Designing an antibody Fv against a stress-response A/B barrel protein

The binder covers a mostly helical surface, with adjoining loops, on a stress-response A/B barrel domain-containing protein from leotiomyceta. This patch mixes aromatic side chains with polar and charged ones.

Target sequence: MTIVHMVMFKFRPEVSQEHKDTFVRELRKLKNLDCVKGQRLVVGGASLTDPIERSKGFEFALLSLHENLGELEKYQASKEHHWVTSNYMFPFKEDLMRYDFEVSPEDEWMWNFPTVAAKGVNGENGITHCSE

Starting binder: VH: QVQLQQSGPRLVRPSQTLSLTCAISGDSVSSAISEWSWIRQSPSRGLEWLGRTGDTKLIKNEYAVSVKSRITVNPDTSRNQFTLQLNSVTPEDTALYYCARLNIGEEIKLFDYWGQGTLVTVSS VL: QSALTQPASVSGSPGQSITISCTGTSSDVSIILTITWYQQHPDKAPKVLLYYADKRFSGVSSRFSGSKSGNTASLTISGLQAEDQADYHCSSRLLPPRWVFGGGTKLTVL

The two are predicted to dock like this:
Amino acid sequence: MTIVHMVMFKFRPEVSQEHKDTFVRELRKLKNLDCVKGQRLVVGGASLTDPIERSKGFEFALLSLHENLGELEKYQASKEHHWVTSNYMFPFKEDLMRYDFEVSPEDEWMWNFPTVAAKGVNGENGITHCSE
Amino acid sequence: QVQLQQSGPRLVRPSQTLSLTCAISGDSVSSAISEWSWIRQSPSRGLEWLGRTGDTKLIKNEYAVSVKSRITVNPDTSRNQFTLQLNSVTPEDTALYYCARLNIGEEIKLFDYWGQGTLVTVSS
Amino acid sequence: QSALTQPASVSGSPGQSITISCTGTSSDVSIILTITWYQQHPDKAPKVLLYYADKRFSGVSSRFSGSKSGNTASLTISGLQAEDQADYHCSSRLLPPRWVFGGGTKLTVL
């Protein structure tokens, strides 16, 4: 069953906007891993919550789709994921919120997206196979 | 236990290419939680990071600005090793060269294993 | 020019505490968050002491501690011993991800 993976990010005050922009750019490249269902991985920008204090200082979020829990585990164990998170996130985060859930069987039809061909964005690579 | 064993020439003539090899045991050059780097040390510059391997289309090689035009670092999965090539050397490239592992898998980012060092002299 | 500045030398007597500074010179103050400290004895490769400015690496004595304030990270060695005589290096990560080292600090135990 499809897994929805959600992460919200809160960075330490020392971290520059240039760093955060670079993190978002590198994080978005992970959509090209074949353990991401239909290349559906998005990173949202600044919170639109009003009043903004309800976002509790979380600055942006990731949502990604995976065919099943095993594919999410491949995503999280991938070298590409380790590289992005170790370079831009773990030493610099103040907090993360993670929430993963399984789509119910009756809703699965809504989550069957075709693979989007990855081309030309930031000198973009094609699909990258996740190693098991 | 992870061990890094270096090999290569200790004397190189100016304008030639410095080539060193780092053989890895106890880990894999293609490990998802490891990156592989070359670092050199000289009295005038101290420790100087030179560059690291890339290993996928999403993870590119990265090199220090000071040597970027002359350096290549490549993995060799078949021999479980990685190499340094530094072109067009001058006497200022005389240094003690280390290979090192950067650990990235346990939410830590540090050089935890180093080779034994190779003193390379660039001289006529 | 390194993005990290260390004093060239420091000295102390056995049983004393000493502190070695590592100061960022770039406008990117986040460089201090990824400071790693290395100890290097003569003819040996560096060994990790601390990472992320103040976290002790596995097996490292509690006599070694770290702190950070503003753009400066500090390594403190308490209860100084003769075998602490060595070179000490700080390193950190730049953006895009490249590594830099400070110039190194020679510690003499008198």

Binder residues carry H: (heavy chain) or L: (light chain), and target residues have no prefix. Numbering is sequential along each chain. All structures and outcomes here are computed predictions, untested by experiment. Each mutant is built from and compared with the baseline, the best design so far.

1. Is H:Ile59Phe expected to enhance or reduce affinity? Prediction: Expected to enhance it. In CDR-H2, isoleucine rests against Lys79, Glu80 and Trp83. Phenylalanine gives up Lys79 but adds Glu26, Lys29, Leu30 and Val84, suggesting that the larger ring bridges two helical stretches. H:Arg52 also gains a hydrogen bond to Asn87, while H:Ser31 and H:Glu35 lose theirs to the target. This mutant becomes the baseline.

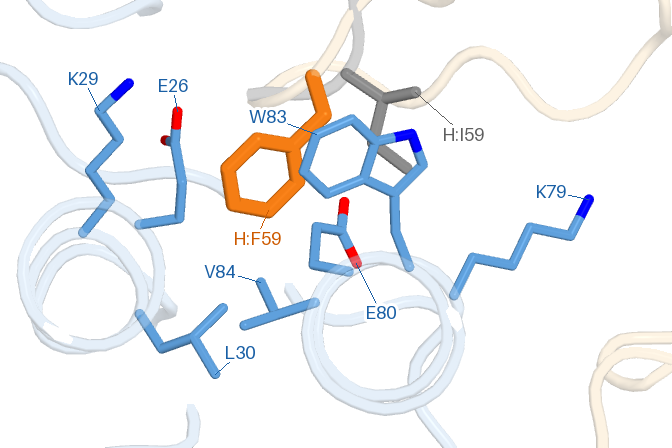
H:Ile59Phe, with the old side chain gray, the new one orange, and target residues including Leu30, Trp83 and Val84 blue. Here and below, any dashes link polar atoms that lie close in one sampled model; the text counts only contacts that most of the models share.

2. Can you tell whether H:Glu35Asp helps or damages the interface? Prediction: Binding likely suffers. The CDR-H1 glutamate only grazes Trp83, whereas the shorter aspartate forms a salt bridge with Lys79. That apparently fails to offset losing the H:Arg52 bond to Asn87 and the H:Lys57 contact with Thr128. The baseline stands.

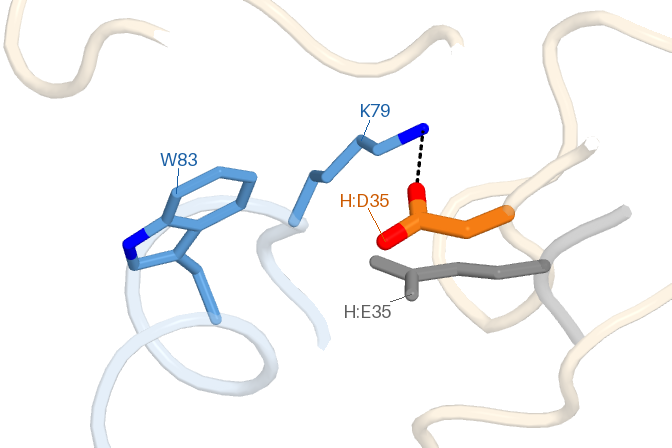
H:Glu35Asp beside target Lys79 and Trp83.

3. Is the effect of L:Pro97His on affinity positive, negative or null? Prediction: Strongly negative. The CDR-L3 proline nestles against Asn87 and Tyr88, and with histidine the binder cannot be placed reliably. A larger, polar ring may fit poorly or alter the loop's shape. Proline stays.

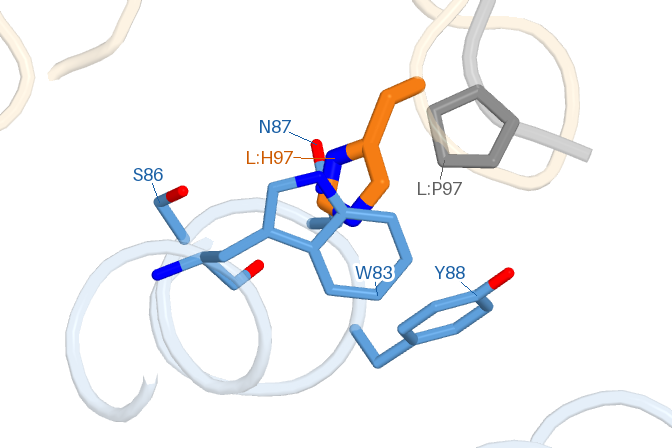
L:Pro97His laid onto the earlier design's pose, with target Trp83, Ser86, Asn87 and Tyr88.

4. How would you rate H:Lys57Leu for affinity: positive, negative or null? Prediction: Negative, most likely. The long CDR-H2 lysine reaches Thr128, but leucine finds no lasting partner. H:Phe59 also loses Glu26, and H:Arg52 its bond to Asn87, which seems to outweigh new contacts with Lys79. The edit is dropped.

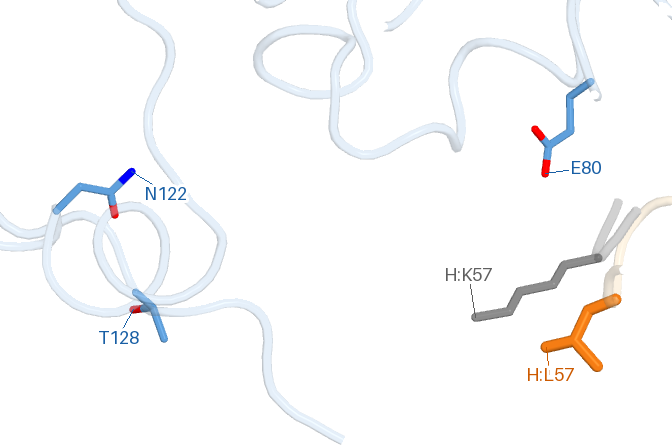
H:Lys57Leu with target Glu80, Asn122 and Thr128.

5. Would H:Ile33Val, H:Phe59Ile and L:Tyr52Phe together mature affinity? Prediction: No, they likely erode it. H:Val33 in CDR-H1 still meets His82, and L:Phe52 in CDR-L2 still meets Pro91. H:Ile59, however, trades the ring's broad contact for just Lys79 and Trp83. That is a plausible cause, although this mutant cannot separate the edits. None is kept.

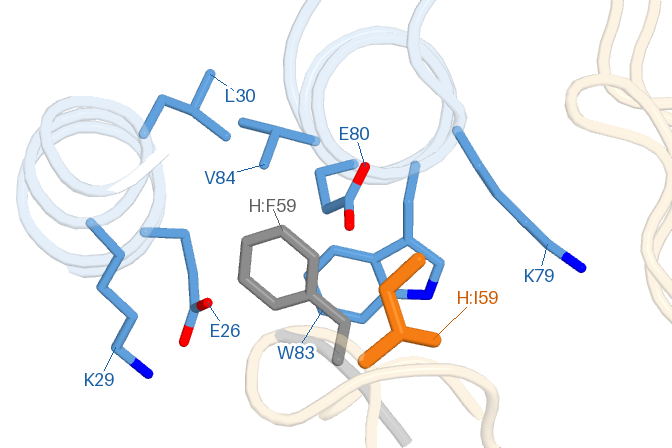
H:Phe59Ile with target residues including Leu30, Lys79 and Trp83.

6. Are H:Ser31Tyr, H:Ala32Ser and L:Arg93His together expected to enhance or reduce affinity? Prediction: Expected to enhance it. The two CDR-H1 positions have little or no target contact before or after. In CDR-L3, arginine hydrogen-bonds to the Asn87 backbone and touches Phe92, whereas histidine lies against Asn87. The contacts do not explain the gain, and no single edit can be credited. All three enter the baseline.

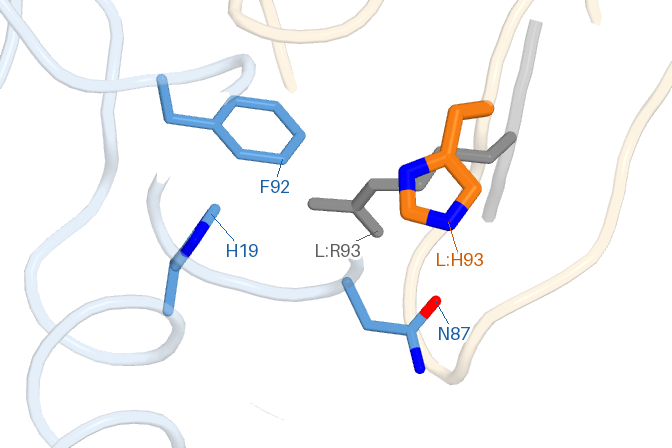
L:Arg93His with target His19, Asn87 and Phe92.

7. Can you tell whether combining H:Ile33His, H:Gly105Trp and L:Val29Asn helps or damages the interface? Prediction: Binding likely suffers badly. In the baseline, H:Ile33 leans on His82, H:Gly105 in CDR-H3 brushes Phe90, and L:Val29 in CDR-L1 meets Glu14. The mutant has no dependable bound arrangement. Added bulk or lost nonpolar packing could be responsible, but the edits are not separated. All are discarded.

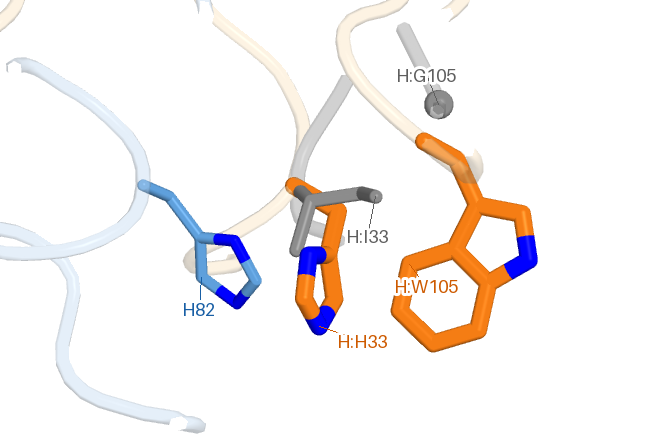
H:Ile33His and H:Gly105Trp with target His82.

8. Is the joint effect of H:Thr56Arg, H:Lys109His and L:Pro97Tyr on affinity positive, negative or null? Prediction: Strongly negative. H:Thr56 in CDR-H2 contacts Lys79 and Glu80, H:Lys109 in CDR-H3 hydrogen-bonds to Asn87 and the Ser86 backbone, and L:Pro97 meets Trp83, Asn87 and Tyr88. How the mutant would sit is uncertain. Mutant 3 suggests that losing proline could suffice, though the other edits may contribute. The baseline is unchanged.

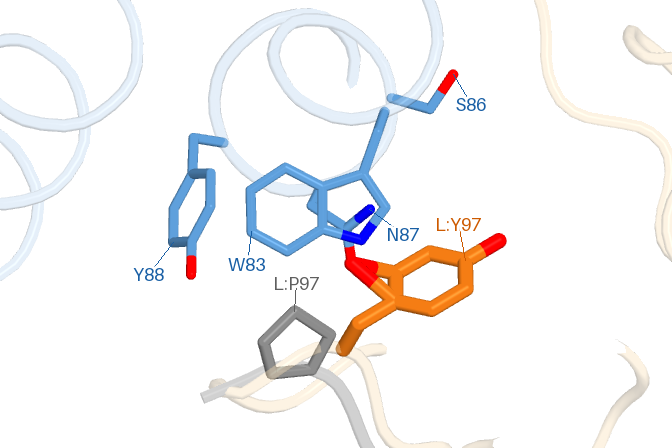
L:Pro97Tyr with target Trp83, Ser86, Asn87 and Tyr88.

9. How would you rate H:Phe59Ile alone for affinity? Prediction: Strongly negative, most likely. Isoleucine touches Lys79, Glu80 and Trp83 but surrenders Glu26, Lys29, Leu30 and Val84. A salt bridge from H:Asp55 to Lys79 apparently cannot compensate. This isolated reversal supports the value of the ring's reach, and phenylalanine stays.

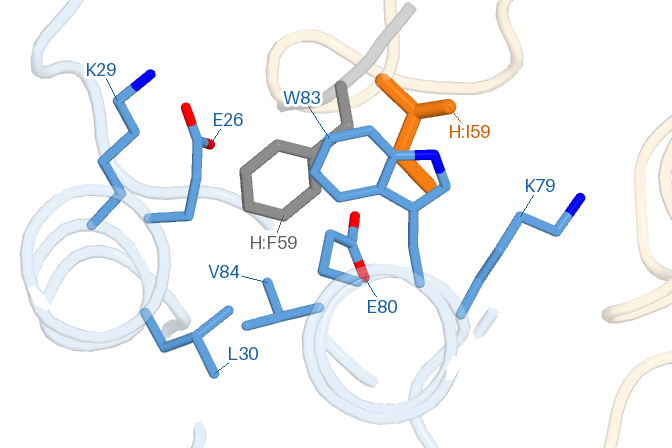
H:Phe59Ile with target residues including Glu26, Lys29 and Val84.

10. Would L:Pro97Phe be considered affinity-maturing? Prediction: No, it likely erodes affinity sharply. Phenylalanine holds none of proline's contacts with Trp83, Asn87 and Tyr88. The binder shifts, gaining contacts at Phe90, Pro91 and Phe92 but losing the H:Arg52 bond to Asn87. As with histidine and tyrosine, an aromatic ring seems a poor substitute for compact, rigid proline. The edit is dropped.

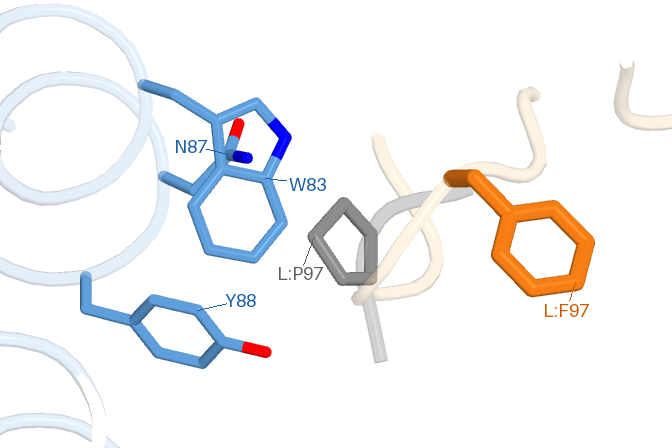
L:Pro97Phe with target Trp83, Asn87 and Tyr88.

11. Is H:Glu106Leu expected to enhance or reduce affinity? Prediction: Expected to reduce it. This CDR-H3 glutamate lies against Phe90 and forms a salt bridge with Arg98. Uncharged leucine keeps neither interaction, which probably explains the decline. L:Ser30 also loses Glu14 and Phe92. Glutamate is retained.

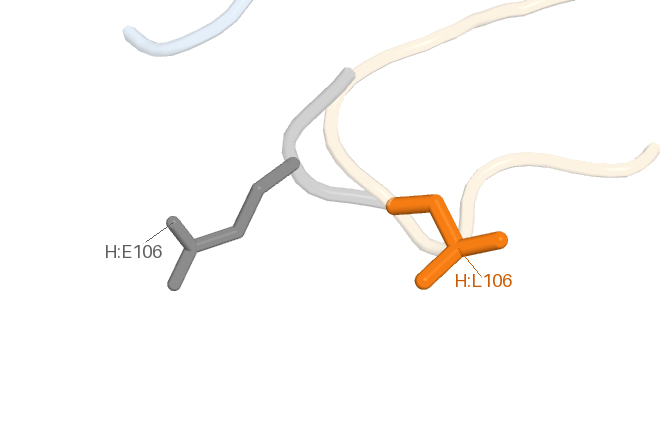
H:Glu106Leu, with the old binder laid onto the new pose.

12. Can you tell whether H:Phe59Asn helps or damages the interface? Prediction: Binding likely suffers severely. Phenylalanine's partners include the nonpolar Leu30, Trp83 and Val84, and with asparagine no trustworthy complex emerges. Like isoleucine, it is probably too small to span the site, and it is polar as well. The baseline stands.

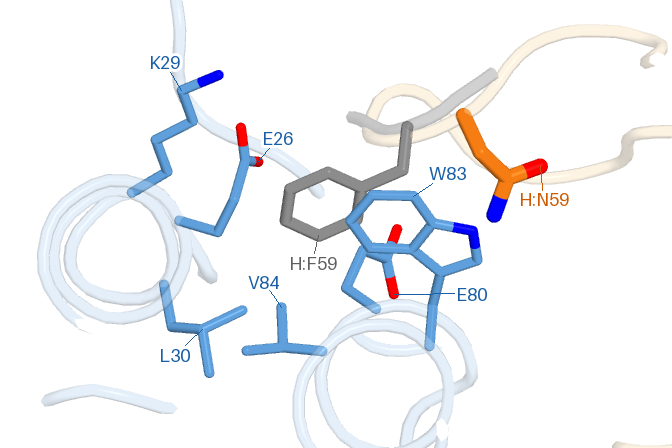
H:Phe59Asn with target residues including Leu30, Trp83 and Val84.

13. Is the effect of H:Glu107Arg on affinity positive, negative or null? Prediction: Strongly negative. The CDR-H3 glutamate forms a salt bridge with Lys93. Arginine leaves the binder's placement unresolved, plausibly because reversing the charge turns attraction into repulsion. Glutamate stays.

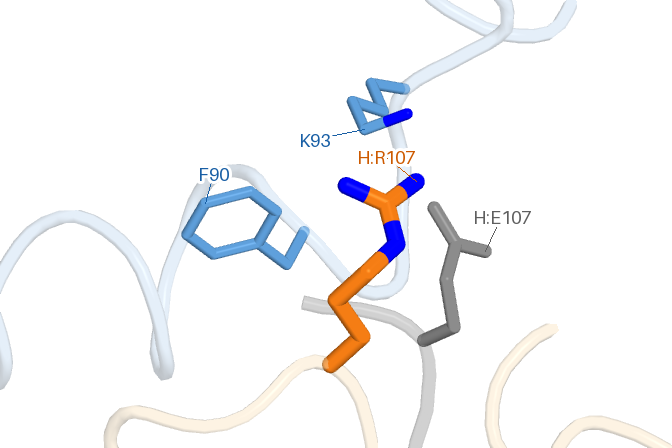
H:Glu107Arg with target Phe90 and Lys93.

14. How would you rate L:Leu95Phe for affinity: positive, negative or null? Prediction: Positive, most likely. In CDR-L3, leucine touches His19 and Tyr88. Phenylalanine keeps both and adds Glu18 and Thr22, suggesting that its broad ring covers this helical surface more fully. CDR-L1 also gains contacts with Val15, Pro91 and Phe92. The edit joins the baseline.

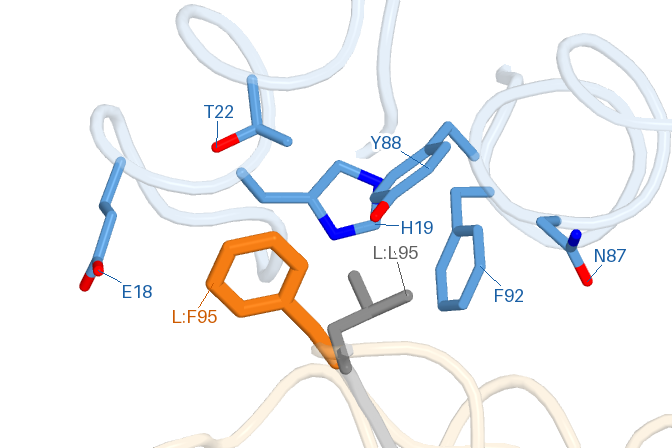
L:Leu95Phe with target residues including Glu18, His19, Thr22 and Tyr88.

The best design overall is mutant 14, predicted to be far better than the start. It carries H:Ser31Tyr, H:Ala32Ser, H:Ile59Phe, L:Arg93His and L:Leu95Phe.

Final binder: VH: QVQLQQSGPRLVRPSQTLSLTCAISGDSVSYSISEWSWIRQSPSRGLEWLGRTGDTKLFKNEYAVSVKSRITVNPDTSRNQFTLQLNSVTPEDTALYYCARLNIGEEIKLFDYWGQGTLVTVSS VL: QSALTQPASVSGSPGQSITISCTGTSSDVSIILTITWYQQHPDKAPKVLLYYADKRFSGVSSRFSGSKSGNTASLTISGLQAEDQADYHCSSHLFPPRWVFGGGTKLTVL

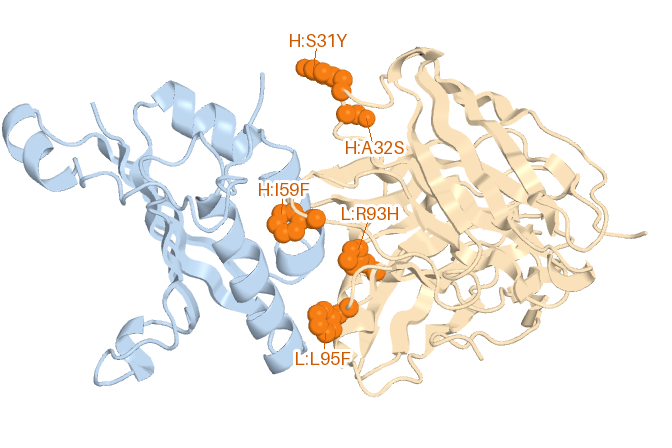
The final complex, with the target pale blue, the binder pale orange, and side chains that differ from the start as orange spheres.

Against this target, the predictions favor aromatic rings where they extend existing packing: H:Phe59 across Leu30, Trp83 and Val84, and L:Phe95 against His19, Thr22 and Tyr88. They favor acidic side chains at H:106 and H:107, facing Arg98 and Lys93, along with compact proline at L:97, lysine at H:57 and glutamate over aspartate at H:35. Hydrogen bonds from H:Arg52 and H:Lys109 to Asn87 support the modelled interface.

They disfavor smaller side chains at H:59, aromatic ones at L:97, and removing or reversing those CDR-H3 negative charges. A new salt bridge to Lys79 appears to be a poor trade when it comes with lost contacts at Asn87 and Thr128.